# Varying a minibinder against a Rokubacteria PC4 domain protein

The target was a transcriptional coactivator p15 (PC4) C-terminal domain-containing protein from unclassified Candidatus Rokubacteria, or possibly one domain of it.

Target sequence: MDQLITTIEKNADEEIRVSLREYKGHPYIDIRLYWKPPEGEPGPTKKGVTLNPELFPALKKAMGALEAALVKAKLIDEES

Starting binder, 87 residues: GEEEEYEELIDRFITFSDEELEELKRLFRNGTEESFEKVGKKYANKPGSAAIGKAFGEAFLKAESYEEKFALILLFALYLIIYSDDQ

Predicted starting complex, target first:
Amino acid sequence: MDQLITTIEKNADEEIRVSLREYKGHPYIDIRLYWKPPEGEPGPTKKGVTLNPELFPALKKAMGALEAALVKAKLIDEES
Amino acid sequence: GEEEEYEELIDRFITFSDEELEELKRLFRNGTEESFEKVGKKYANKPGSAAIGKAFGEAFLKAESYEEKFALILLFALYLIIYSDDQ
């Protein structure tokens, strides 16, 4: 099962697709760079990351630590 | 060991050029704030990517487990994909 969840624009020739996919009965999320041809549908590239649901607790911790570091460096705003 | 197990997962979960993958593996093995900063500056085409890379490095060094360190490598890879350019 392949389901496009969302598309993130990168530039005129490229986009990032977030897709829900399945491998041997296990769902995972694929985040992958796609090439946009002048005509026709975008095609996948080799550049991408997959996300395993078992990693979600670690990803939440990692995102929190990253946010704290970015706020400390004043690269993002903590504003609620 | 556990470090080698997570390093092997980089190959499975992240698909980049061989050069970029090797950089991510070096960061996982021996990453510092400075090495993350350099990789951010080298591979990301966005103003401030050196400082953002350094922030990734700070979080990486504070991580309490190899699982958390691996998660940060995944997030950094996503950052590089979003902001990298073939220039």
């Amino acid at each position: 099962m392949d389901q496009l969840i969302t598309t993130i624009e990168k530039n005129a020739d490229e986009e990032i697709r977030v897709s829900l996919r399945e491998y041997k009965g296990h769902p995972y999320i694929d985040i992958r760079l796609y090439w946009k041809p002048p005509e026709g549908e975008p095609g996948p590239t080799k550049k991408g990351v997959t996300l395993n649901p078992e990693l979600f607790p670690a990803l939440k911790k990692a995102m929190g630590a990253l946010e704290a570091a970015l706020v400390k460096a004043k690269l993002i705003d903590e504003e609620s | 060991g556990e470090e080698e197990e997570y390093e092997e997962l980089i190959d499975r979960f992240i698909t980049f050029s061989d050069e970029e993958l090797e950089e991510l593996k070096r960061l996982f093995r021996n990453g510092t704030e400075e090495s993350f900063e350099k990789v951010g500056k080298k591979y990301a085409n966005k103003p401030g990517s050196a400082a953002i890379g350094k922030a990734f490095g700070e979080a990486f060094l504070k991580a309490e487990s190899y699982e958390e360190k691996f998660a940060l490598i995944l997030l950094f890879a996503l950052y590089l994909i979003i902001y990298s350019d073939d220039q």

The site combined target strands bearing I31 and G48 to T50, a neighboring loop bearing K46 and K47, and a largely hydrophobic helical surface from L55 to L70. Binder residues 13 to 16 ran alongside target residues 46 to 50, while the binder's fourth and fifth helices covered the helical surface. All structures and binding effects described here were computed, not measured.

## Trial 1: R12P, A55E and F56W

With R12P, A55E and F56W, predicted binding was far looser than for the starting design, which remained the running best. No reliable pose emerged. Proline may have disturbed the first helix, glutamate may have put charge against target A69 and L70, or tryptophan may have crowded target L66.

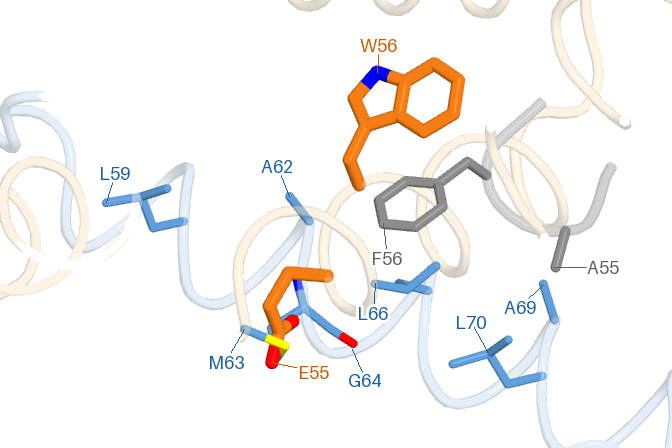
A55E and F56W overlaid on the earlier pose near target L66, A69 and L70, with old side chains gray, new ones orange and target residues blue. Dashes in these pictures mark polar contacts in a single prediction; the text counts only contacts that most of the models share.

## Trial 2: T15W, A51V and L75Y

Relative to the running best, T15W, A51V and L75Y made the modelled interaction far weaker, leaving the binder's placement uncertain. Binder L75 had rested against target L59, A62 and M63, a nonpolar patch that may not accommodate tyrosine's ring and hydroxyl, although the other mutations could have contributed.

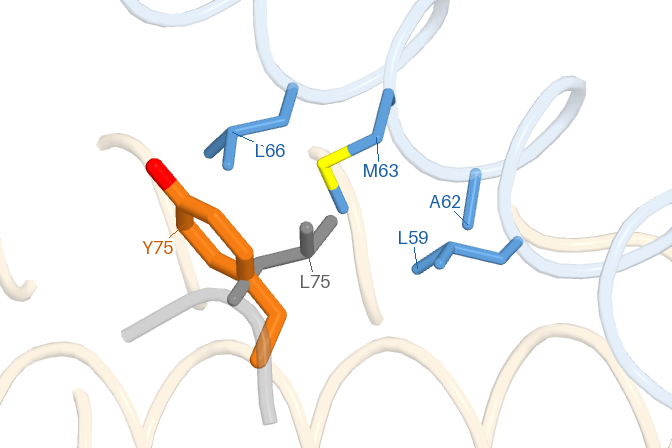
Binder L75Y beside target L59, A62, M63 and L66.

## Trial 3: F13L and K38E

The model suggested that F13L and K38E left affinity about where it was, and neither was kept. Binder position 13 stopped packing against target T50 but retained their backbone hydrogen bond, so the aromatic ring seemed dispensable. Position 38 made no lasting target contact with either charge.

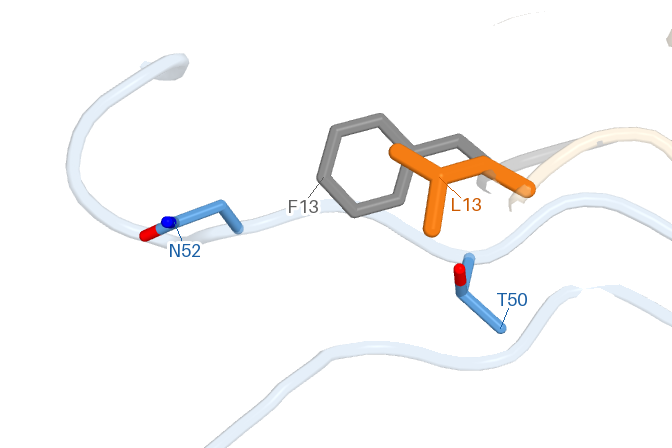
F13L beside target T50 and N52.

## Trial 4: I14L and E68N

In the predictions, I14L and E68N appeared to compromise binding. Leucine preserved the contact with target V49, whereas the shorter asparagine lost glutamate's packing against target A62 and only grazed A58 and K61. New hydrogen bonds from binder T15 to target R32, K46 and G48 evidently did not compensate.

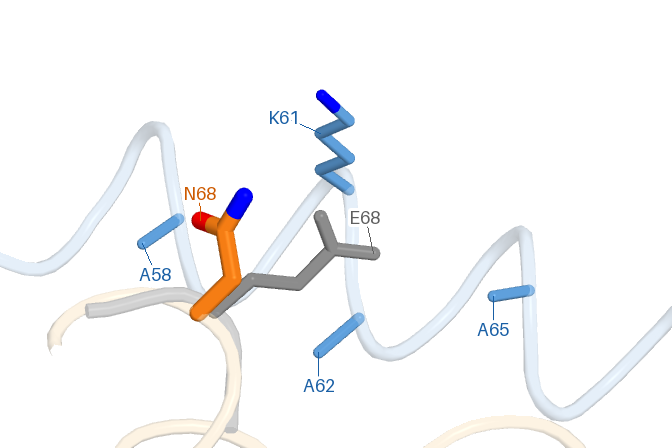
E68N near target A58, K61 and A62.

## Trial 5: F16D, A55F and L72M

With F16D, A55F and L72M made, binding was expected to be poorer. No dependable pose was available to explain why. Aspartate removed a ring that had leaned on target K47, phenylalanine may have been too large beside target A69 and L70, and methionine replaced a leucine touching target A62.

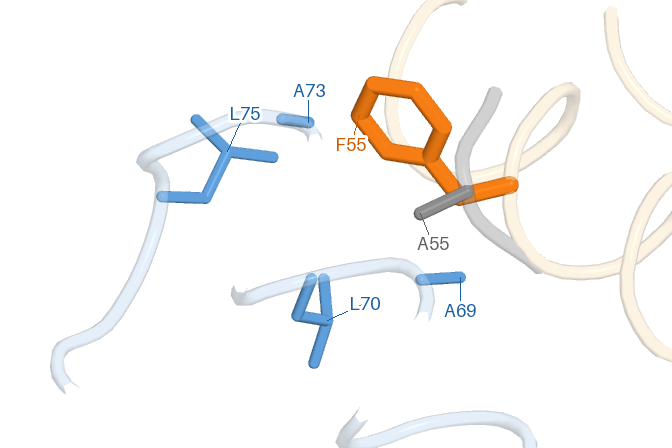
A55F near target A69, L70, A73 and L75.

## Trial 6: A51W and E58Q

A51W and E58Q were predicted to be affinity-reducing. Tryptophan touched target L75 as alanine had, finding no new partner. Neutral glutamine gave up the salt bridge to target K72 and most of the contact with target A69, plausibly a loss with nothing to offset it.

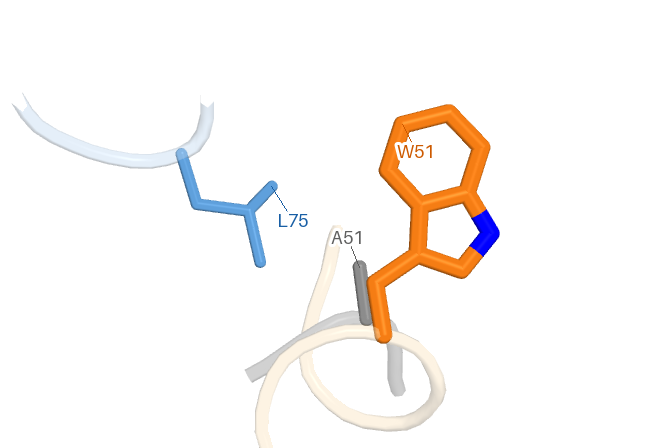
A51W beside target L75.

## Trial 7: T15N and A51K

T15N and A51K gave predicted binding on par with the running best and were not retained. Asparagine lost the packing against target K46 but kept the backbone hydrogen bond to G48. Lysine still met target L75, presumably through its hydrocarbon stem.

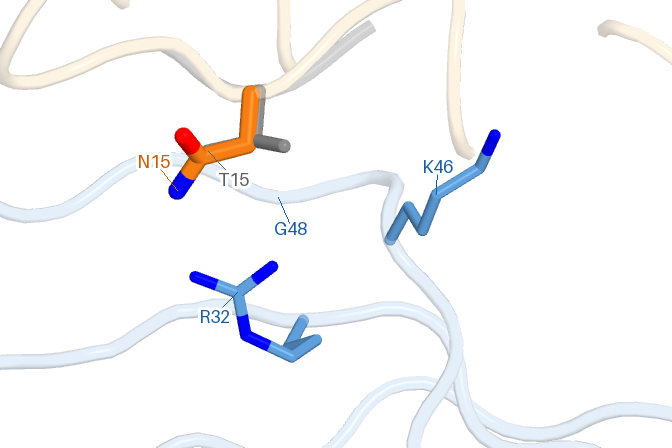
T15N near target R32, K46 and G48.

## Trial 8: E3L, E20M and L74V

E3L, E20M and L74V made the computed interaction neither clearly stronger nor weaker, so the running best stood. Binder position 3 had no stable target contact. Methionine removed the salt bridge to target K47, while valine touched target L51 as well as V49. These effects may have been small or may have cancelled.

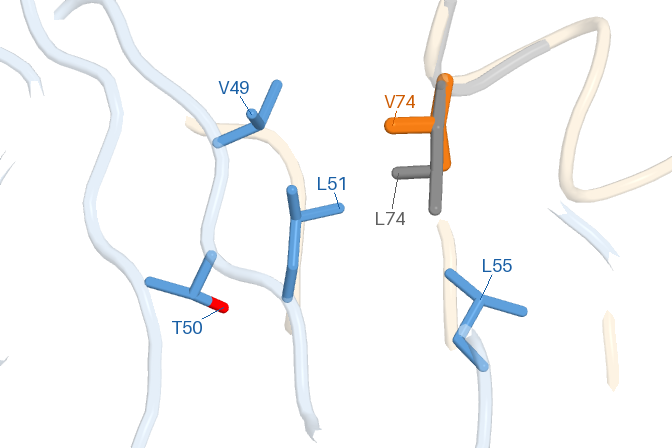
L74V near target V49, L51 and L55.

## Trial 9: E64S, E68D and A71L

The model suggested that E64S, E68D and A71L lowered affinity. The salt bridge to target K61 passed from binder position 64 to 68, which let go of target A62. Leucine kept alanine's partners, target A58 and L59, but binder F70 lost target L55, hinting that added bulk displaced the helix.

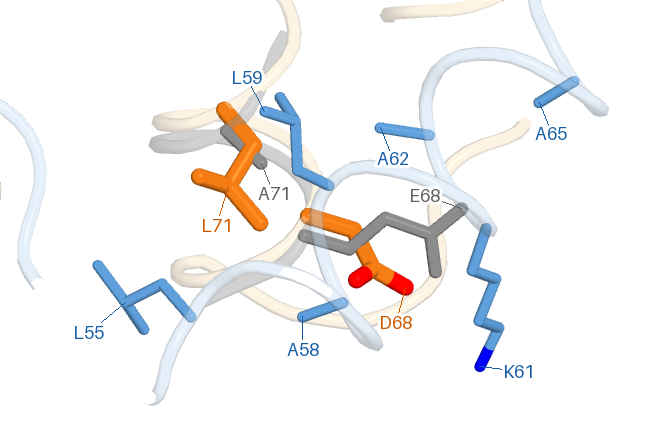
A71L and E68D near target L55, A58, L59 and K61.

## Trial 10: F13T and I52W

F13T and I52W appeared to boost predicted binding, and this variant became the running best. Threonine maintained the backbone hydrogen bond with target T50. Tryptophan reached beyond target L70 to L75 and I76, and binder I81 gained contact with target K47. Broader hydrophobic coverage might have helped, but neither mutation was tested alone.

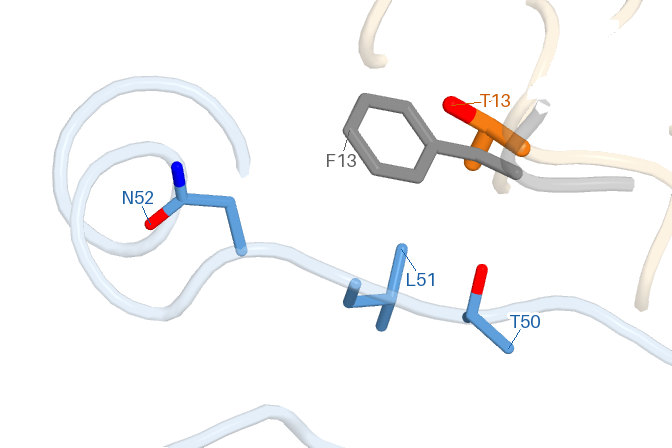
F13T beside target T50, L51 and N52.

## Trial 11: L78F and Q87E

Once L78F and Q87E were made, the expectation was poorer binding. Binder L78 had spanned target I31 and V49, but phenylalanine reached only I31, suggesting that a flat ring fitted these strands less well. Position 87 also lost its faint contacts with target E14, L33 and K47.

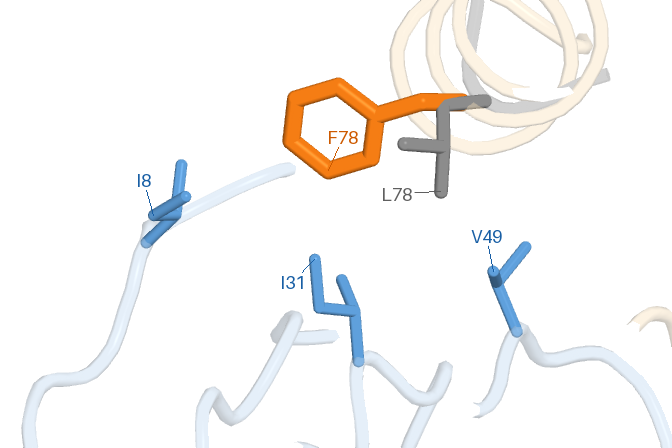
L78F near target I8, I31 and V49.

## Trial 12: E68Y, A71Y and L75V

E68Y, A71Y and L75V were computed to be strongly affinity-reducing. Binder position 68 lost the salt bridge it had by then formed with target K61, and valine kept only target M63 of leucine's partners. Binder Y71 reached target L55, but binder I14, E67 and F70 lost their packing. Position 71 was plausibly overfilled and position 75 underfilled.

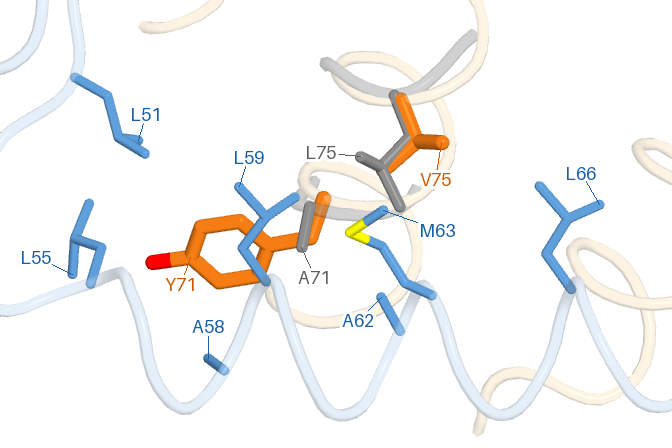
Binder A71Y and L75V near target L55, A58, L59 and M63.

## Trial 13: T15S, F16V and W52I

With T15S, F16V and W52I, predicted binding was tighter than for the running best, and all three were carried forward. Serine kept the backbone hydrogen bond to target G48 but stopped packing against K46. Valine lost target K47, and the restored isoleucine only brushed target L70 and L75. These thinner contacts did not explain the gain.

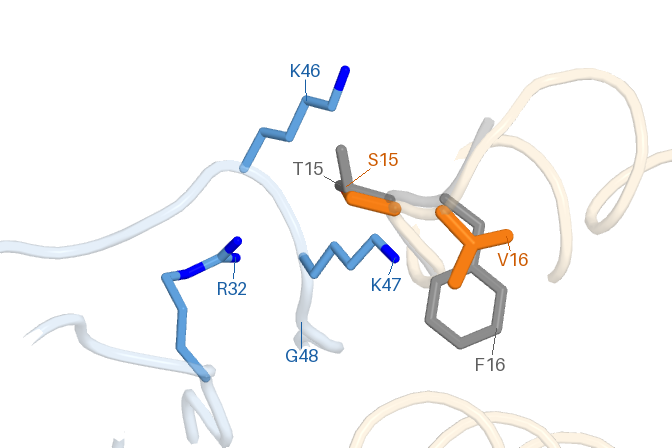
T15S and F16V near target R32, K46, K47 and G48.

## Trial 14: E58L, A71T and L78K

Compared with the running best, E58L, A71T and L78K made the predicted interaction far weaker, with no trustworthy pose. Burying lysine against target I31 and V49 would probably be costly. Threonine also brought a polar branch toward target A58 and L59, and leucine could not form the salt bridge with target K72.

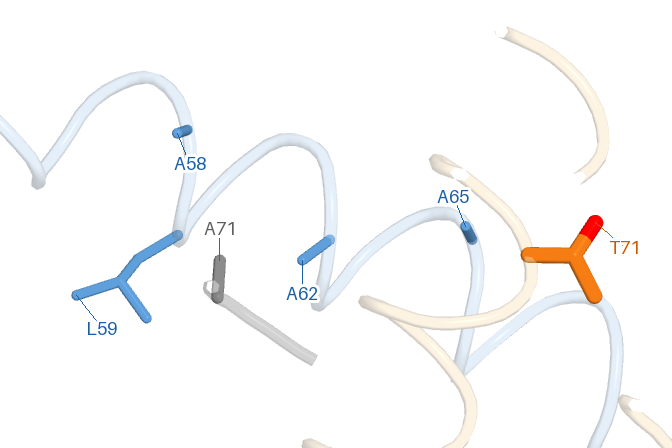
A71T overlaid on the earlier pose near target A58, L59 and A62.

## Trial 15: E58Y, A59L and L74V

The model indicated higher affinity after E58Y, A59L and L74V, making this the running best. Binder L59 extended from target A65 to L66 and A69, and V74 kept target V49 while exchanging target L51 for L59. Tyrosine made no lasting contact, forfeiting the salt bridge to target K72. Elsewhere, binder S15 gained a hydrogen bond to the target K46 backbone, while binder I14 and A55 lost packing. Leucine's wider hydrophobic reach may have outweighed the losses, though it was not isolated.

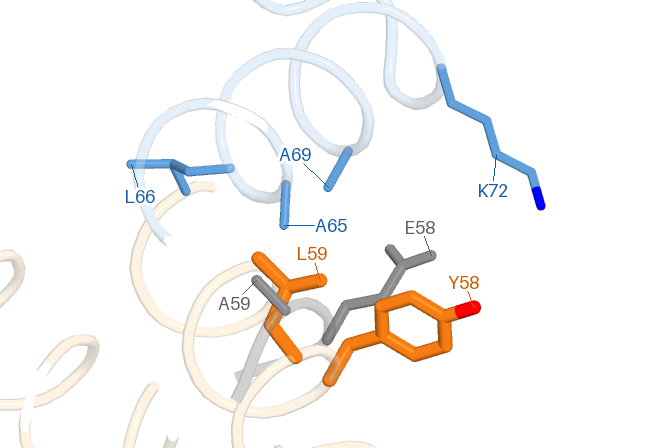
A59L and E58Y near target A65, L66, A69 and K72.

## Trial 16: I52Y, L78K and I82V

With I52Y, L78K and I82V in place, binding was expected to be far poorer, and the binder could not be positioned reliably. Binder I52 had only skimmed the target, while I82 had touched target I16. A second severe result involving L78K strengthened the suspicion that charge was unwelcome against target I31 and V49.

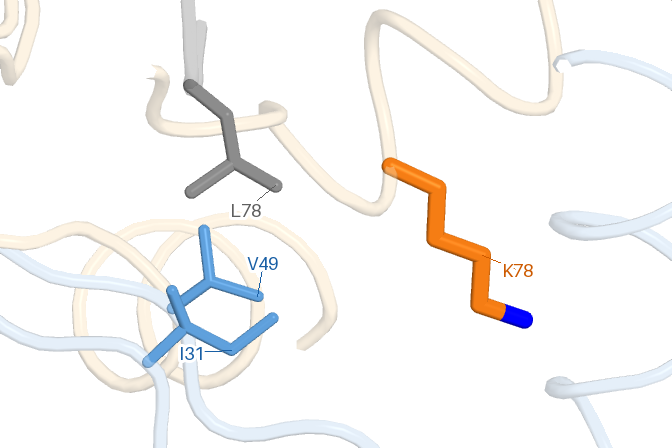
L78K overlaid on the earlier pose beside target I31 and V49.

## Trial 17: A51S, A71L and L75F

The prediction for A51S, A71L and L75F was a large reduction in affinity. Serine still touched target L75, while binder L71 added target A62 and F75 added target L66. However, binder E67 and F70 lost target A58 and L55, and S15 lost its hydrogen bond to target K46. The larger side chains may have gained contacts by pushing their neighbors away.

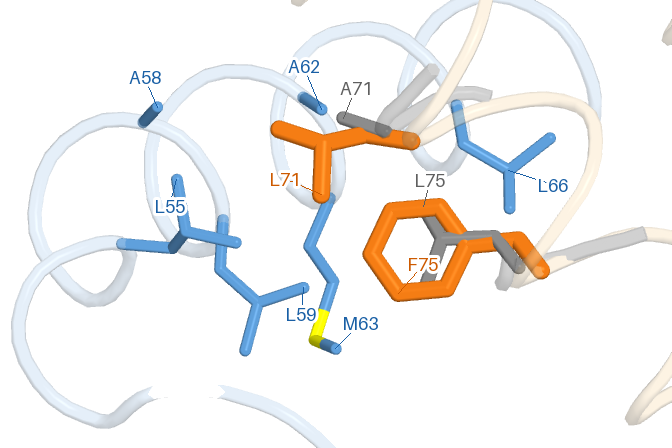
Binder L75F and A71L near target L55, A58, A62 and L66.

## Trial 18: I14Y and L75G

I14Y and L75G left modelled binding far looser than for the running best. Tyrosine gained packing against target V49, but glycine scarcely reached target L59 and M63, and binder A51, L59 and A71 each lost a contact. Removing the leucine side chain probably left a cavity and may have loosened the helix.

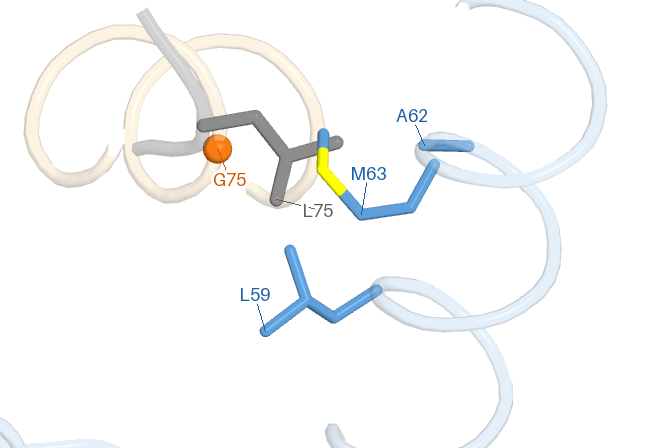
Binder L75G near target L59, A62 and M63.

## The resulting design and the target's preferences

The best design overall came from trial 15 and was predicted to bind far better than the start. It carried F13T, T15S, F16V, E58Y, A59L and L74V, with position 52 back at isoleucine.

Final sequence: GEEEEYEELIDRTISVSDEELEELKRLFRNGTEESFEKVGKKYANKPGSAAIGKAFGYLFLKAESYEEKFALIVLFALYLIIYSDDQ

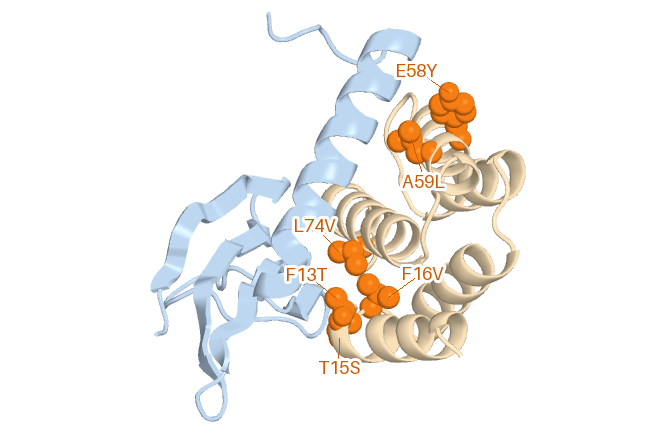
The final complex, with the target pale blue, the binder pale orange and side chains differing from the start as orange spheres.

The predictions favored a closely fitted aliphatic face on the binder's fifth helix. This meant a small A71 against target A58 and L59, leucine at 75 against target L59, A62 and M63, and leucine at 78 across target I31 and V49. Binder F70, V74, I81 and I82 extended that face, while F56 and L59 on the fourth helix covered the area around target L66.

Binder positions 13 and 15 supplied backbone hydrogen bonds to target T50 and G48. Several side chains supported these bonds, with small polar threonine and serine in the best design. Individual salt bridges seemed negotiable when packing improved elsewhere.

Because mutations came in groups, the warnings remain inferences. The predictions disfavored enlarging binder A55 or A71, replacing binder L75 with anything smaller or aromatic, and putting lysine or phenylalanine at position 78. They favored side chains that filled the hydrophobic surface while leaving the fifth helix seated against the target.